The starting design is a nanobody set against an AbrB/MazE/SpoVT family DNA-binding domain-containing protein. All structures and binding effects described here are computed, not measured.

Target sequence: MLKNRALVVPKSNKAQQIFAKYLNNKNEVIVEAIKGNRIFVSAPDYPDFWFWVDRLEGGDDDWQIQLLNGRL

Starting nanobody: QVQLVESGGGLVQAGGSLRLSCAASRRLTSDYIIAWFRQAPGKEREFVAKILLRGGIITYGDSVKGRFTISRDNAEYLVYLQMDSLKPEDTAVYYCAAANIDRVKYGTSSSFYWGQGTQVTVSS

Structure prediction before any mutation:
């Protein structure tokens, strides 16, 4: 079963460090769940590393996120 | 704080099956990720499977995909790992781990509560 994907862009110094270390400078993350305005994602190369991103107006302090409209 | 106890490990011949259980000290709400990891002697800990209890989203490690199945008890404190078509390479200590995704923004293996492990040995 294919999982939904999303693209993340780091917006903070902390997010840039995570982007380099846990995402290997790749924008694509796995969408694990959506709970209200929070999107829970995991790193493709580090499956036990996860975080959430707030997608509402005002957004997330660390990340911009876009859900991919690709195939499941 | 969650305490986890694994059970169901043992010795099994290649091609056989085992079911591991993970019992939690409190009810596992939908805000938990439950995961199985394993570690063979002299090797790094390897991700096996995880389930996000909200929505039942499941991920498997490539080495076990198609052979292992993670599941949960509907109302209760248990998560299972059904292991079929076992190979000698599956020999390891298997750990259950849990994290509440609402408590921290970023989680790693260090953010998990860990069980003490159960030994699985697959003989040829």
């Amino acid at each position: 079963m294919l999982k939904n994907r999303a693209l993340v862009v780091p917006k903070s110094n902390k997010a840039q460090q995570i982007f380099a270390k846990y995402l290997n400078n790749k924008n694509e993350v796995i969408v694990e769940a959506i709970k209200g305005n929070r999107i829970f994602v995991s790193a493709p190369d580090y499956p036990d590393f996860w975080f959430w991103v707030d997608r509402l107006e005002g957004g997330d302090d660390d990340w911009q996120i876009q859900l991919l409209n690709g195939r499941l | 704080q969650v305490q986890l106890v694994e059970s169901g490990g043992g010795l099994v011949q290649a091609g056989g099956s085992l079911r591991l259980s993970c019992a939690a000290s409190r009810r596992l709400t939908s805000d938990y990720i439950i995961a199985w990891f394993r570690q063979a002697p002299g090797k790094e800990r390897e991700f096996v499977a995880k389930i996000l209890l909200r929505g039942g989203i499941i991920t498997y490690g490539d080495s076990v995909k198609g052979r292992f199945t993670i599941s949960r008890d509907n109302a209760e404190y248990l998560v299972y790992l059904q292991m079929d078509s076992l190979k000698p390479e599956d020999t390891a200590v298997y750990y259950c781990a849990a994290a509440n995704i609402d408590r921290v923004k970023y989680g790693t293996s260090s953010s998990f509560y860990w069980g003490q492990g159960t030994q699985v040995t697959v003989s040829s």

Residues are numbered sequentially along each chain, not by an antibody scheme. The nanobody's CDR3 loop pairs backbone to backbone with the target strand carrying Trp50 and Trp52. CDR2 lies over the target's Glu32 to Lys35, while two framework phenylalanines rest on its Pro47 and Asp48. Each mutant is built from, and compared with, the best design so far, called the parent.

## Ile101Thr

Ile101 in CDR3 lies against the target's Phe40 and Trp50. Changing it to threonine is predicted to be neutral, and the parent stays. Threonine touches both rings, and its backbone hydrogen-bonds to target Trp52, though a few neighboring CDR3 contacts drop out. A smaller branched side chain seems sufficient here.

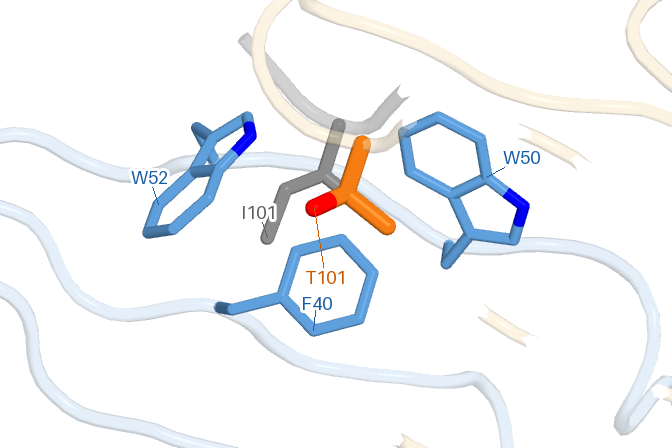
Ile101Thr, with the old side chain in gray, the new one in orange, and target Phe40, Trp50 and Trp52 in blue. Throughout, dashed lines are the polar contacts of just the one model drawn; some don't hold up in repeat predictions, and the text doesn't count them.

## Lys50Tyr

Lys50 in CDR2 forms a salt bridge with target Glu32 and a hydrogen bond to the backbone of target Pro47. With tyrosine there, the modelled interface deteriorates. The mutant cannot be placed reliably on the target, so its contacts are unknown, but an uncharged ring is probably a poor substitute for lysine's amine.

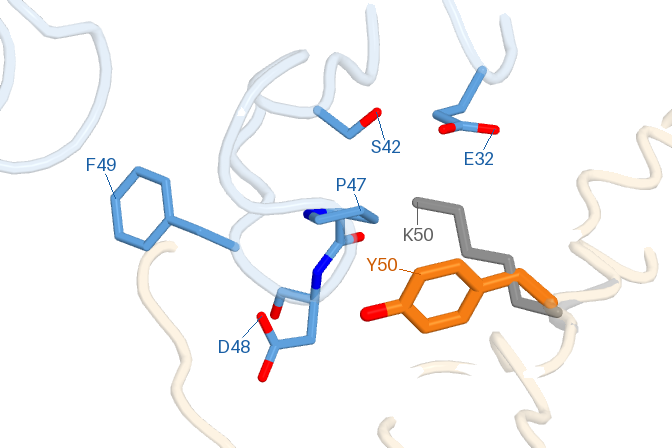
Lys50Tyr overlaid on the parent's pose, with target Glu32, Pro47 and Asp48.

## Asp31Ser

Asp31 in CDR1 makes a salt bridge with target Lys35. Serine in its place leaves the modelled interface about as it was. The new residue has no lasting contact with the target, which suggests the salt bridge contributes little.

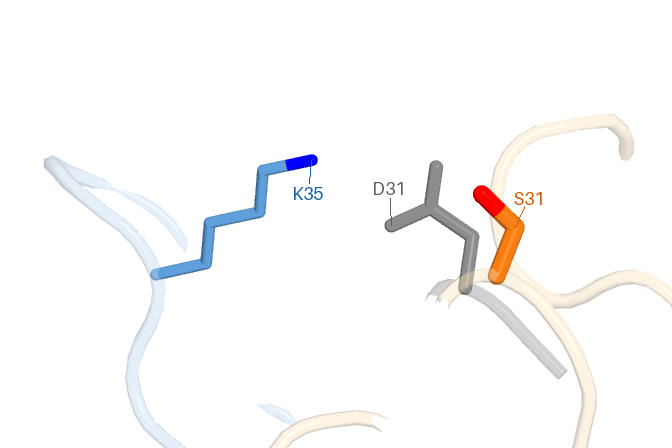
Asp31Ser beside target Lys35.

## Asp31Tyr

The same aspartate, still paired with target Lys35 in the parent, now becomes tyrosine. The mutation is predicted to be neutral. The ring leans on Lys35, while the binder's Arg54 loses touch with that lysine, perhaps an even trade.

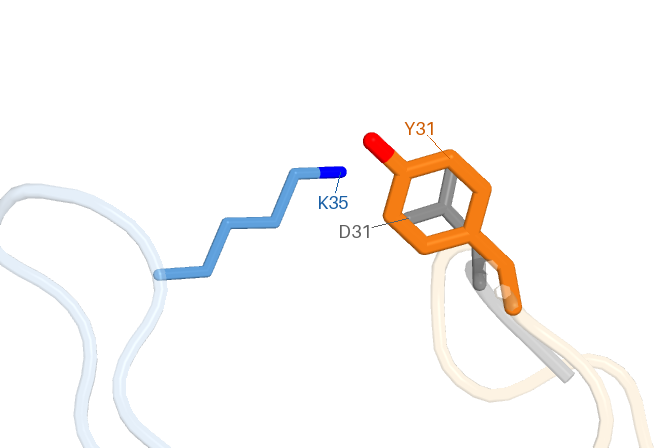
Asp31Tyr beside target Lys35.

## Asp31Arg

Arginine reverses the charge that Asp31 presents to target Lys35. The modelled interface holds steady, and the parent keeps its aspartate. Arg31 rests against the lysine despite their like charges. Such tolerance suggests a peripheral position, where water may screen the charges.

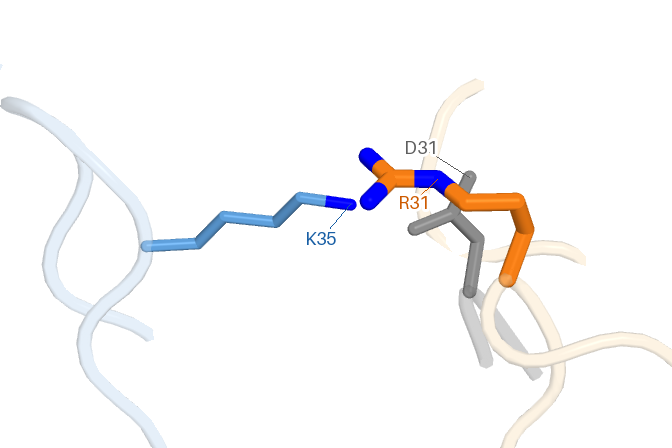
Asp31Arg beside target Lys35.

## Lys50Ala + Phe112Trp

This mutant removes the lysine that holds target Glu32 and Pro47, and enlarges CDR3's Phe112, which only grazes target Asp48 and Trp50. The pair is predicted to be deleterious and is dropped. No dependable binding pose emerges. Losing Lys50 is a plausible cause, given Lys50Tyr, but the two mutations cannot be separated.

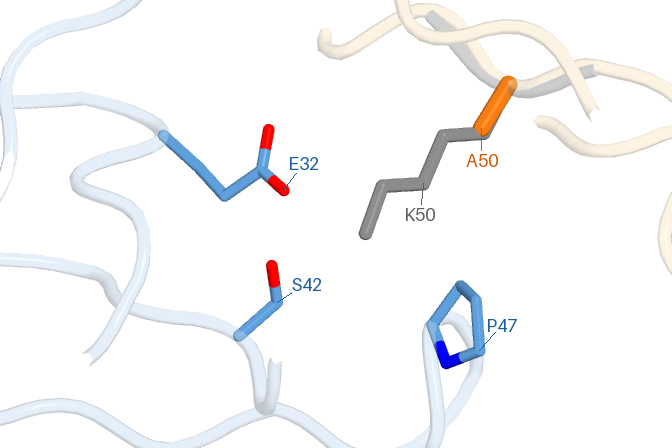
Lys50Ala overlaid on the parent's pose, with target Glu32, Ser42 and Pro47.

## Ser109Pro

Ser109 in CDR3 just brushes target Asp48. With proline, the modelled interface improves, and this mutant becomes the parent. Pro109 touches Asp48 just as lightly, so contacts do not explain the gain. Proline restricts the backbone and may help hold the loop in its binding shape.

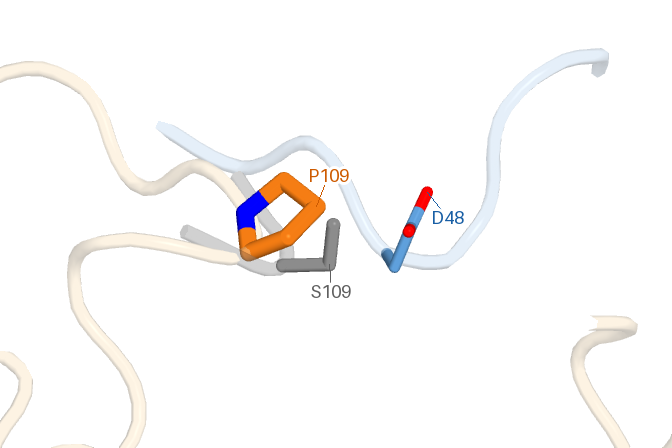
Ser109Pro near target Asp48.

## Ile57Asn + Phe112Tyr

In the parent, CDR2's Ile57 sits against target Lys3 and Glu32, while Phe112 skims target Asp48 and Trp50. Mutating both is predicted to be strongly beneficial, and both are carried forward.

Asn57 hydrogen-bonds to the backbone of target Glu32, and Tyr112 to target Trp50, while some packing is lost elsewhere. Each mutation gives a nonpolar side chain a polar group that finds a partner. That likely explains the gain, although neither can be credited alone.

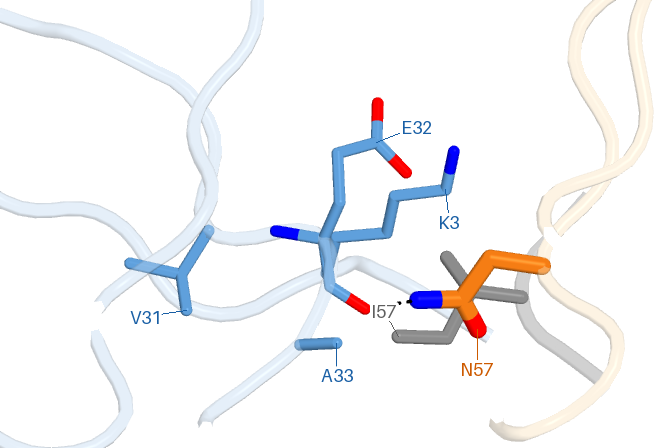
Ile57Asn with target Lys3, Val31, Glu32 and Ala33.

## Ser111Asp

Ser111 in CDR3 makes no consistent contact with the target. When it becomes aspartate, the modelled interface deteriorates, so serine stays. Aspartate finds no partner either, and the contacts offer no explanation. The added charge might disturb the loop's conformation.

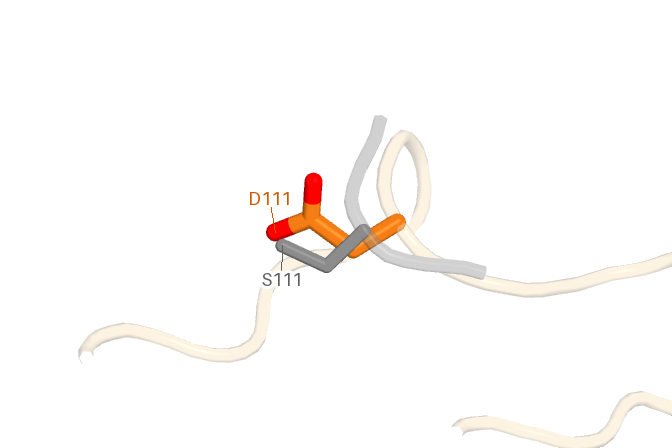
Ser111Asp, with no target residue near enough to be drawn.

## Tyr106Gln

Tyr106 in CDR3 nestles against the target's helix residues Lys14 and Ile18 and strand residue Phe51, and hydrogen-bonds to its Asp62 and Trp63. Glutamine here is predicted to be strongly deleterious and is not kept.

Gln106 touches target Phe49 and Phe51, but the helix contacts and both hydrogen bonds are gone. The site appears to need what tyrosine combines: a broad ring to fill the space and a hydroxyl at its far end.

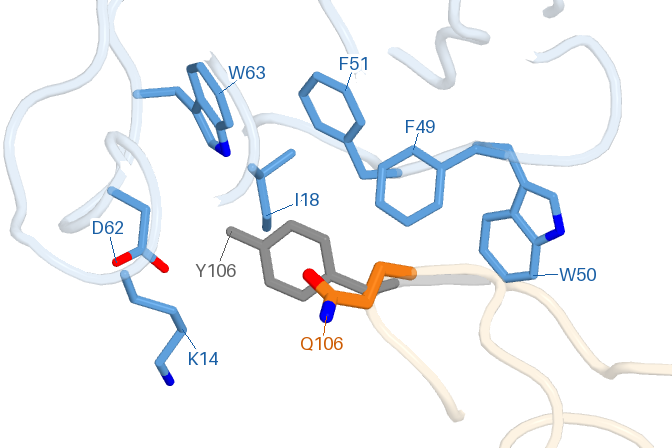
Tyr106Gln among target Lys14, Ile18, Phe49, Phe51, Asp62 and Trp63.

## Asp31Glu + Tyr112Pro

Here Asp31, the partner of target Lys35, is lengthened, and Tyr112, hydrogen-bonded to target Trp50, becomes proline. The modelled interface deteriorates sharply, and the parent stands. There is no trustworthy pose to inspect. Since position 31 tolerates more drastic changes, suspicion falls on the proline, which removes the phenol and constrains the backbone, but it is not tested alone.

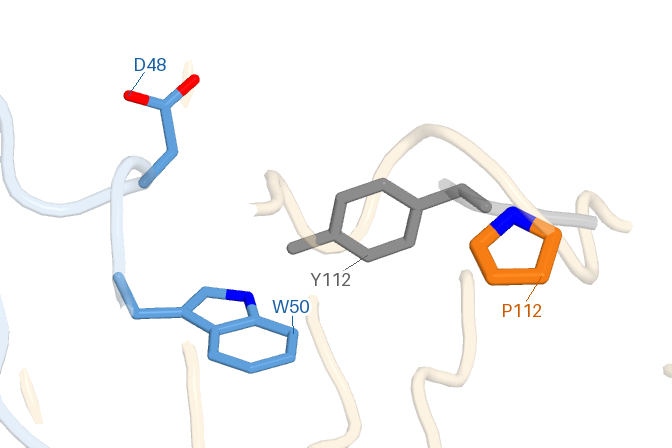
Tyr112Pro with target Asp48 and Trp50.

## Val104Tyr

Val104 in CDR3 rests on target Trp50, and its backbone hydrogen-bonds to target Trp52. Tyrosine is predicted to be beneficial and joins the parent.

Tyr104 keeps the Trp50 contact without that hydrogen bond. Nearby, binder Ile101 now reaches target Trp52 and binder Tyr106 reaches target Phe49, while the binder's Arg54 and Lys105 lose some packing. A ring may cover the tryptophan better than valine does.

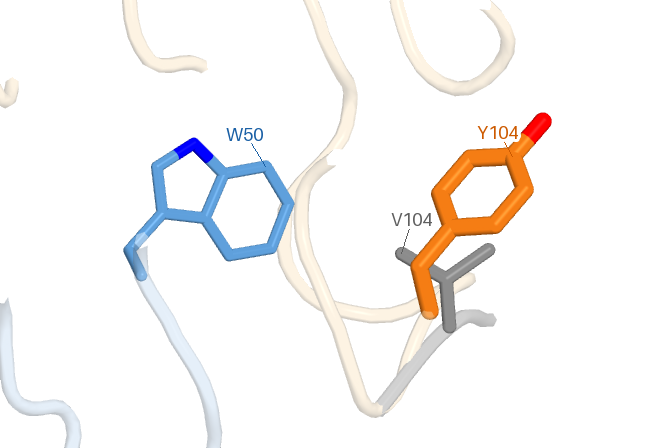
Val104Tyr beside target Trp50.

## Leu52Ile

Leu52 in CDR2 contacts target Glu32 and Phe40. Swapping it for isoleucine is predicted to be neutral, so leucine remains. The isomer touches the same residues, probably offering much the same surface. Binder Arg54 gains packing as binder Asn57 loses its hydrogen bond to the target backbone.

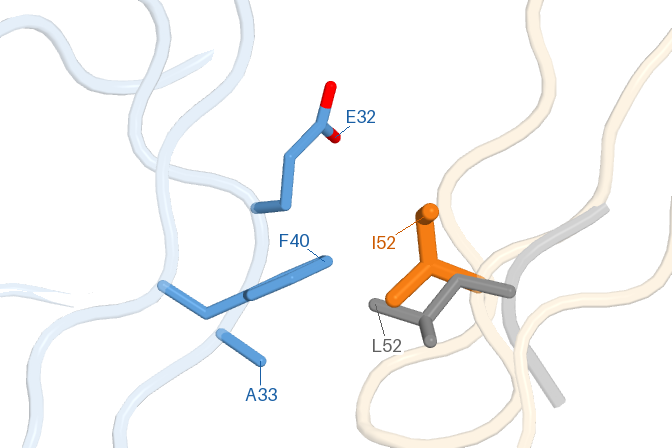
Leu52Ile with target Glu32, Ala33 and Phe40.

## Tyr104Asp

Aspartate replaces the Tyr104 ring that lies on target Trp50. The modelled interface deteriorates, and tyrosine is retained. Asp104 makes the backbone hydrogen bond to target Trp52 but leaves Trp50, and binder Lys50 loses its salt bridge to target Glu32. A short, charged side chain likely suits this aromatic surface less than a ring does.

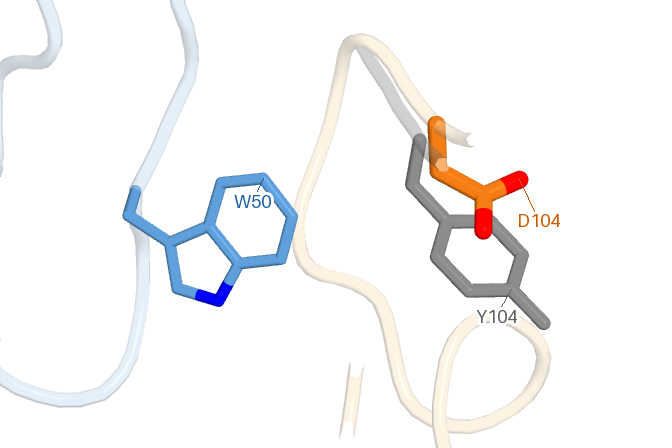
Tyr104Asp beside target Trp50.

## Leu52Phe

Leu52, lying against target Glu32 and Phe40, now becomes phenylalanine. The modelled interface improves, making this the new parent.

Phe52 keeps both contacts and extends to target Trp50, so the gain plausibly comes from fuller packing against the target's aromatic patch. Around it, binder Arg54 settles on target Ala33 and Lys35, binder Asn57 shifts its hydrogen bond to the backbone of target Val31, and binder Ile101 lets go of target Trp52.

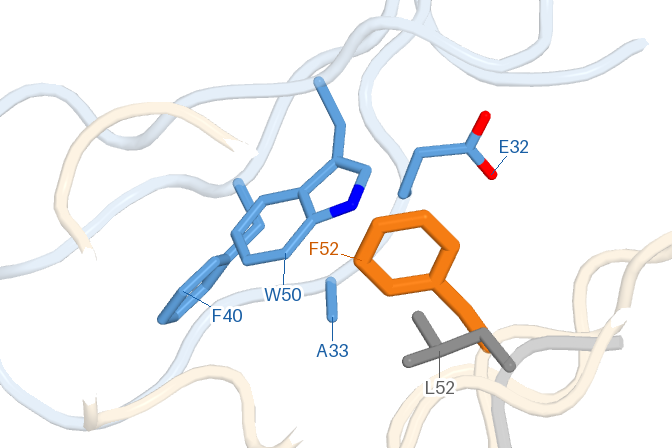
Leu52Phe with target Glu32, Ala33, Phe40 and Trp50.

## Phe52Trp

Tryptophan enlarges the binder's Phe52, which spans target Glu32, Phe40 and Trp50. The change is predicted to be neutral, and phenylalanine stays. The bigger ring adds target Ala33 to its contacts, but the salt bridge from binder Lys50 to target Glu32 disappears, possibly cancelling any benefit.

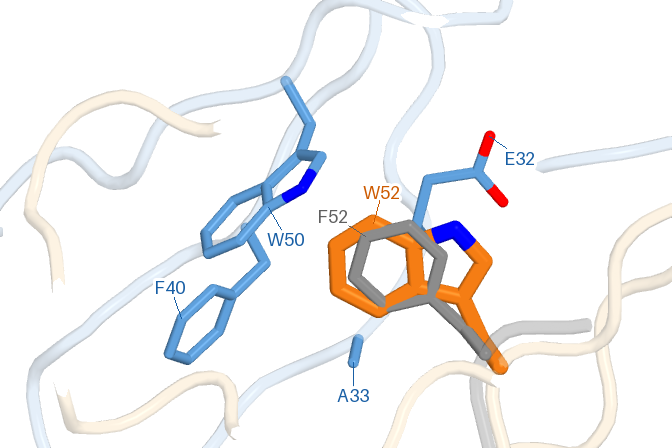
Phe52Trp with target Glu32, Ala33, Phe40 and Trp50.

## What the target wants

The best design carries Leu52Phe + Ile57Asn + Val104Tyr + Ser109Pro + Phe112Tyr. Its interface is modelled with confidence and is predicted to be far better than the starting one.

Final nanobody: QVQLVESGGGLVQAGGSLRLSCAASRRLTSDYIIAWFRQAPGKEREFVAKIFLRGGNITYGDSVKGRFTISRDNAEYLVYLQMDSLKPEDTAVYYCAAANIDRYKYGTPSSYYWGQGTQVTVSS

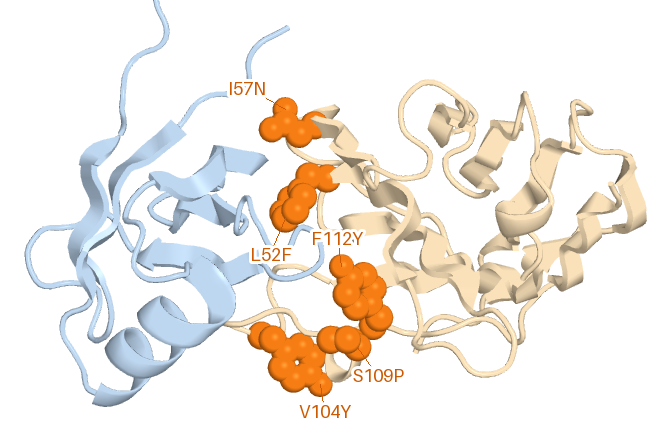
The whole final complex, with the target in pale blue, the nanobody in pale orange and the mutated side chains as orange spheres.

The predictions favor a binder that pairs CDR3 with the target's Trp50 to Trp52 strand and puts a tyrosine at position 106, between that strand and the helix. They also favor lysine at binder position 50, facing target Glu32 and the Pro47 backbone. Binder Asp102 forms salt bridges with target Lys35 and Arg38, and binder Lys105 with target Asp60, though no mutant tests them.

Around target Phe40 and Trp50, aromatic side chains are preferred. Phenylalanine is enough at binder position 52, and tyrosine does best of those tried at 104, although its packing on Trp50 does not persist in the final model. Hydrogen-bonding Asn57 and Tyr112 are favored as a pair, and proline suits 109. Binder position 31 accepts varied side chains, and 101 takes isoleucine or threonine.

The predictions argue against replacing the binder's Lys50 or Tyr106, putting aspartate at 104 or 111 and, with less certainty about the cause, introducing proline at 112.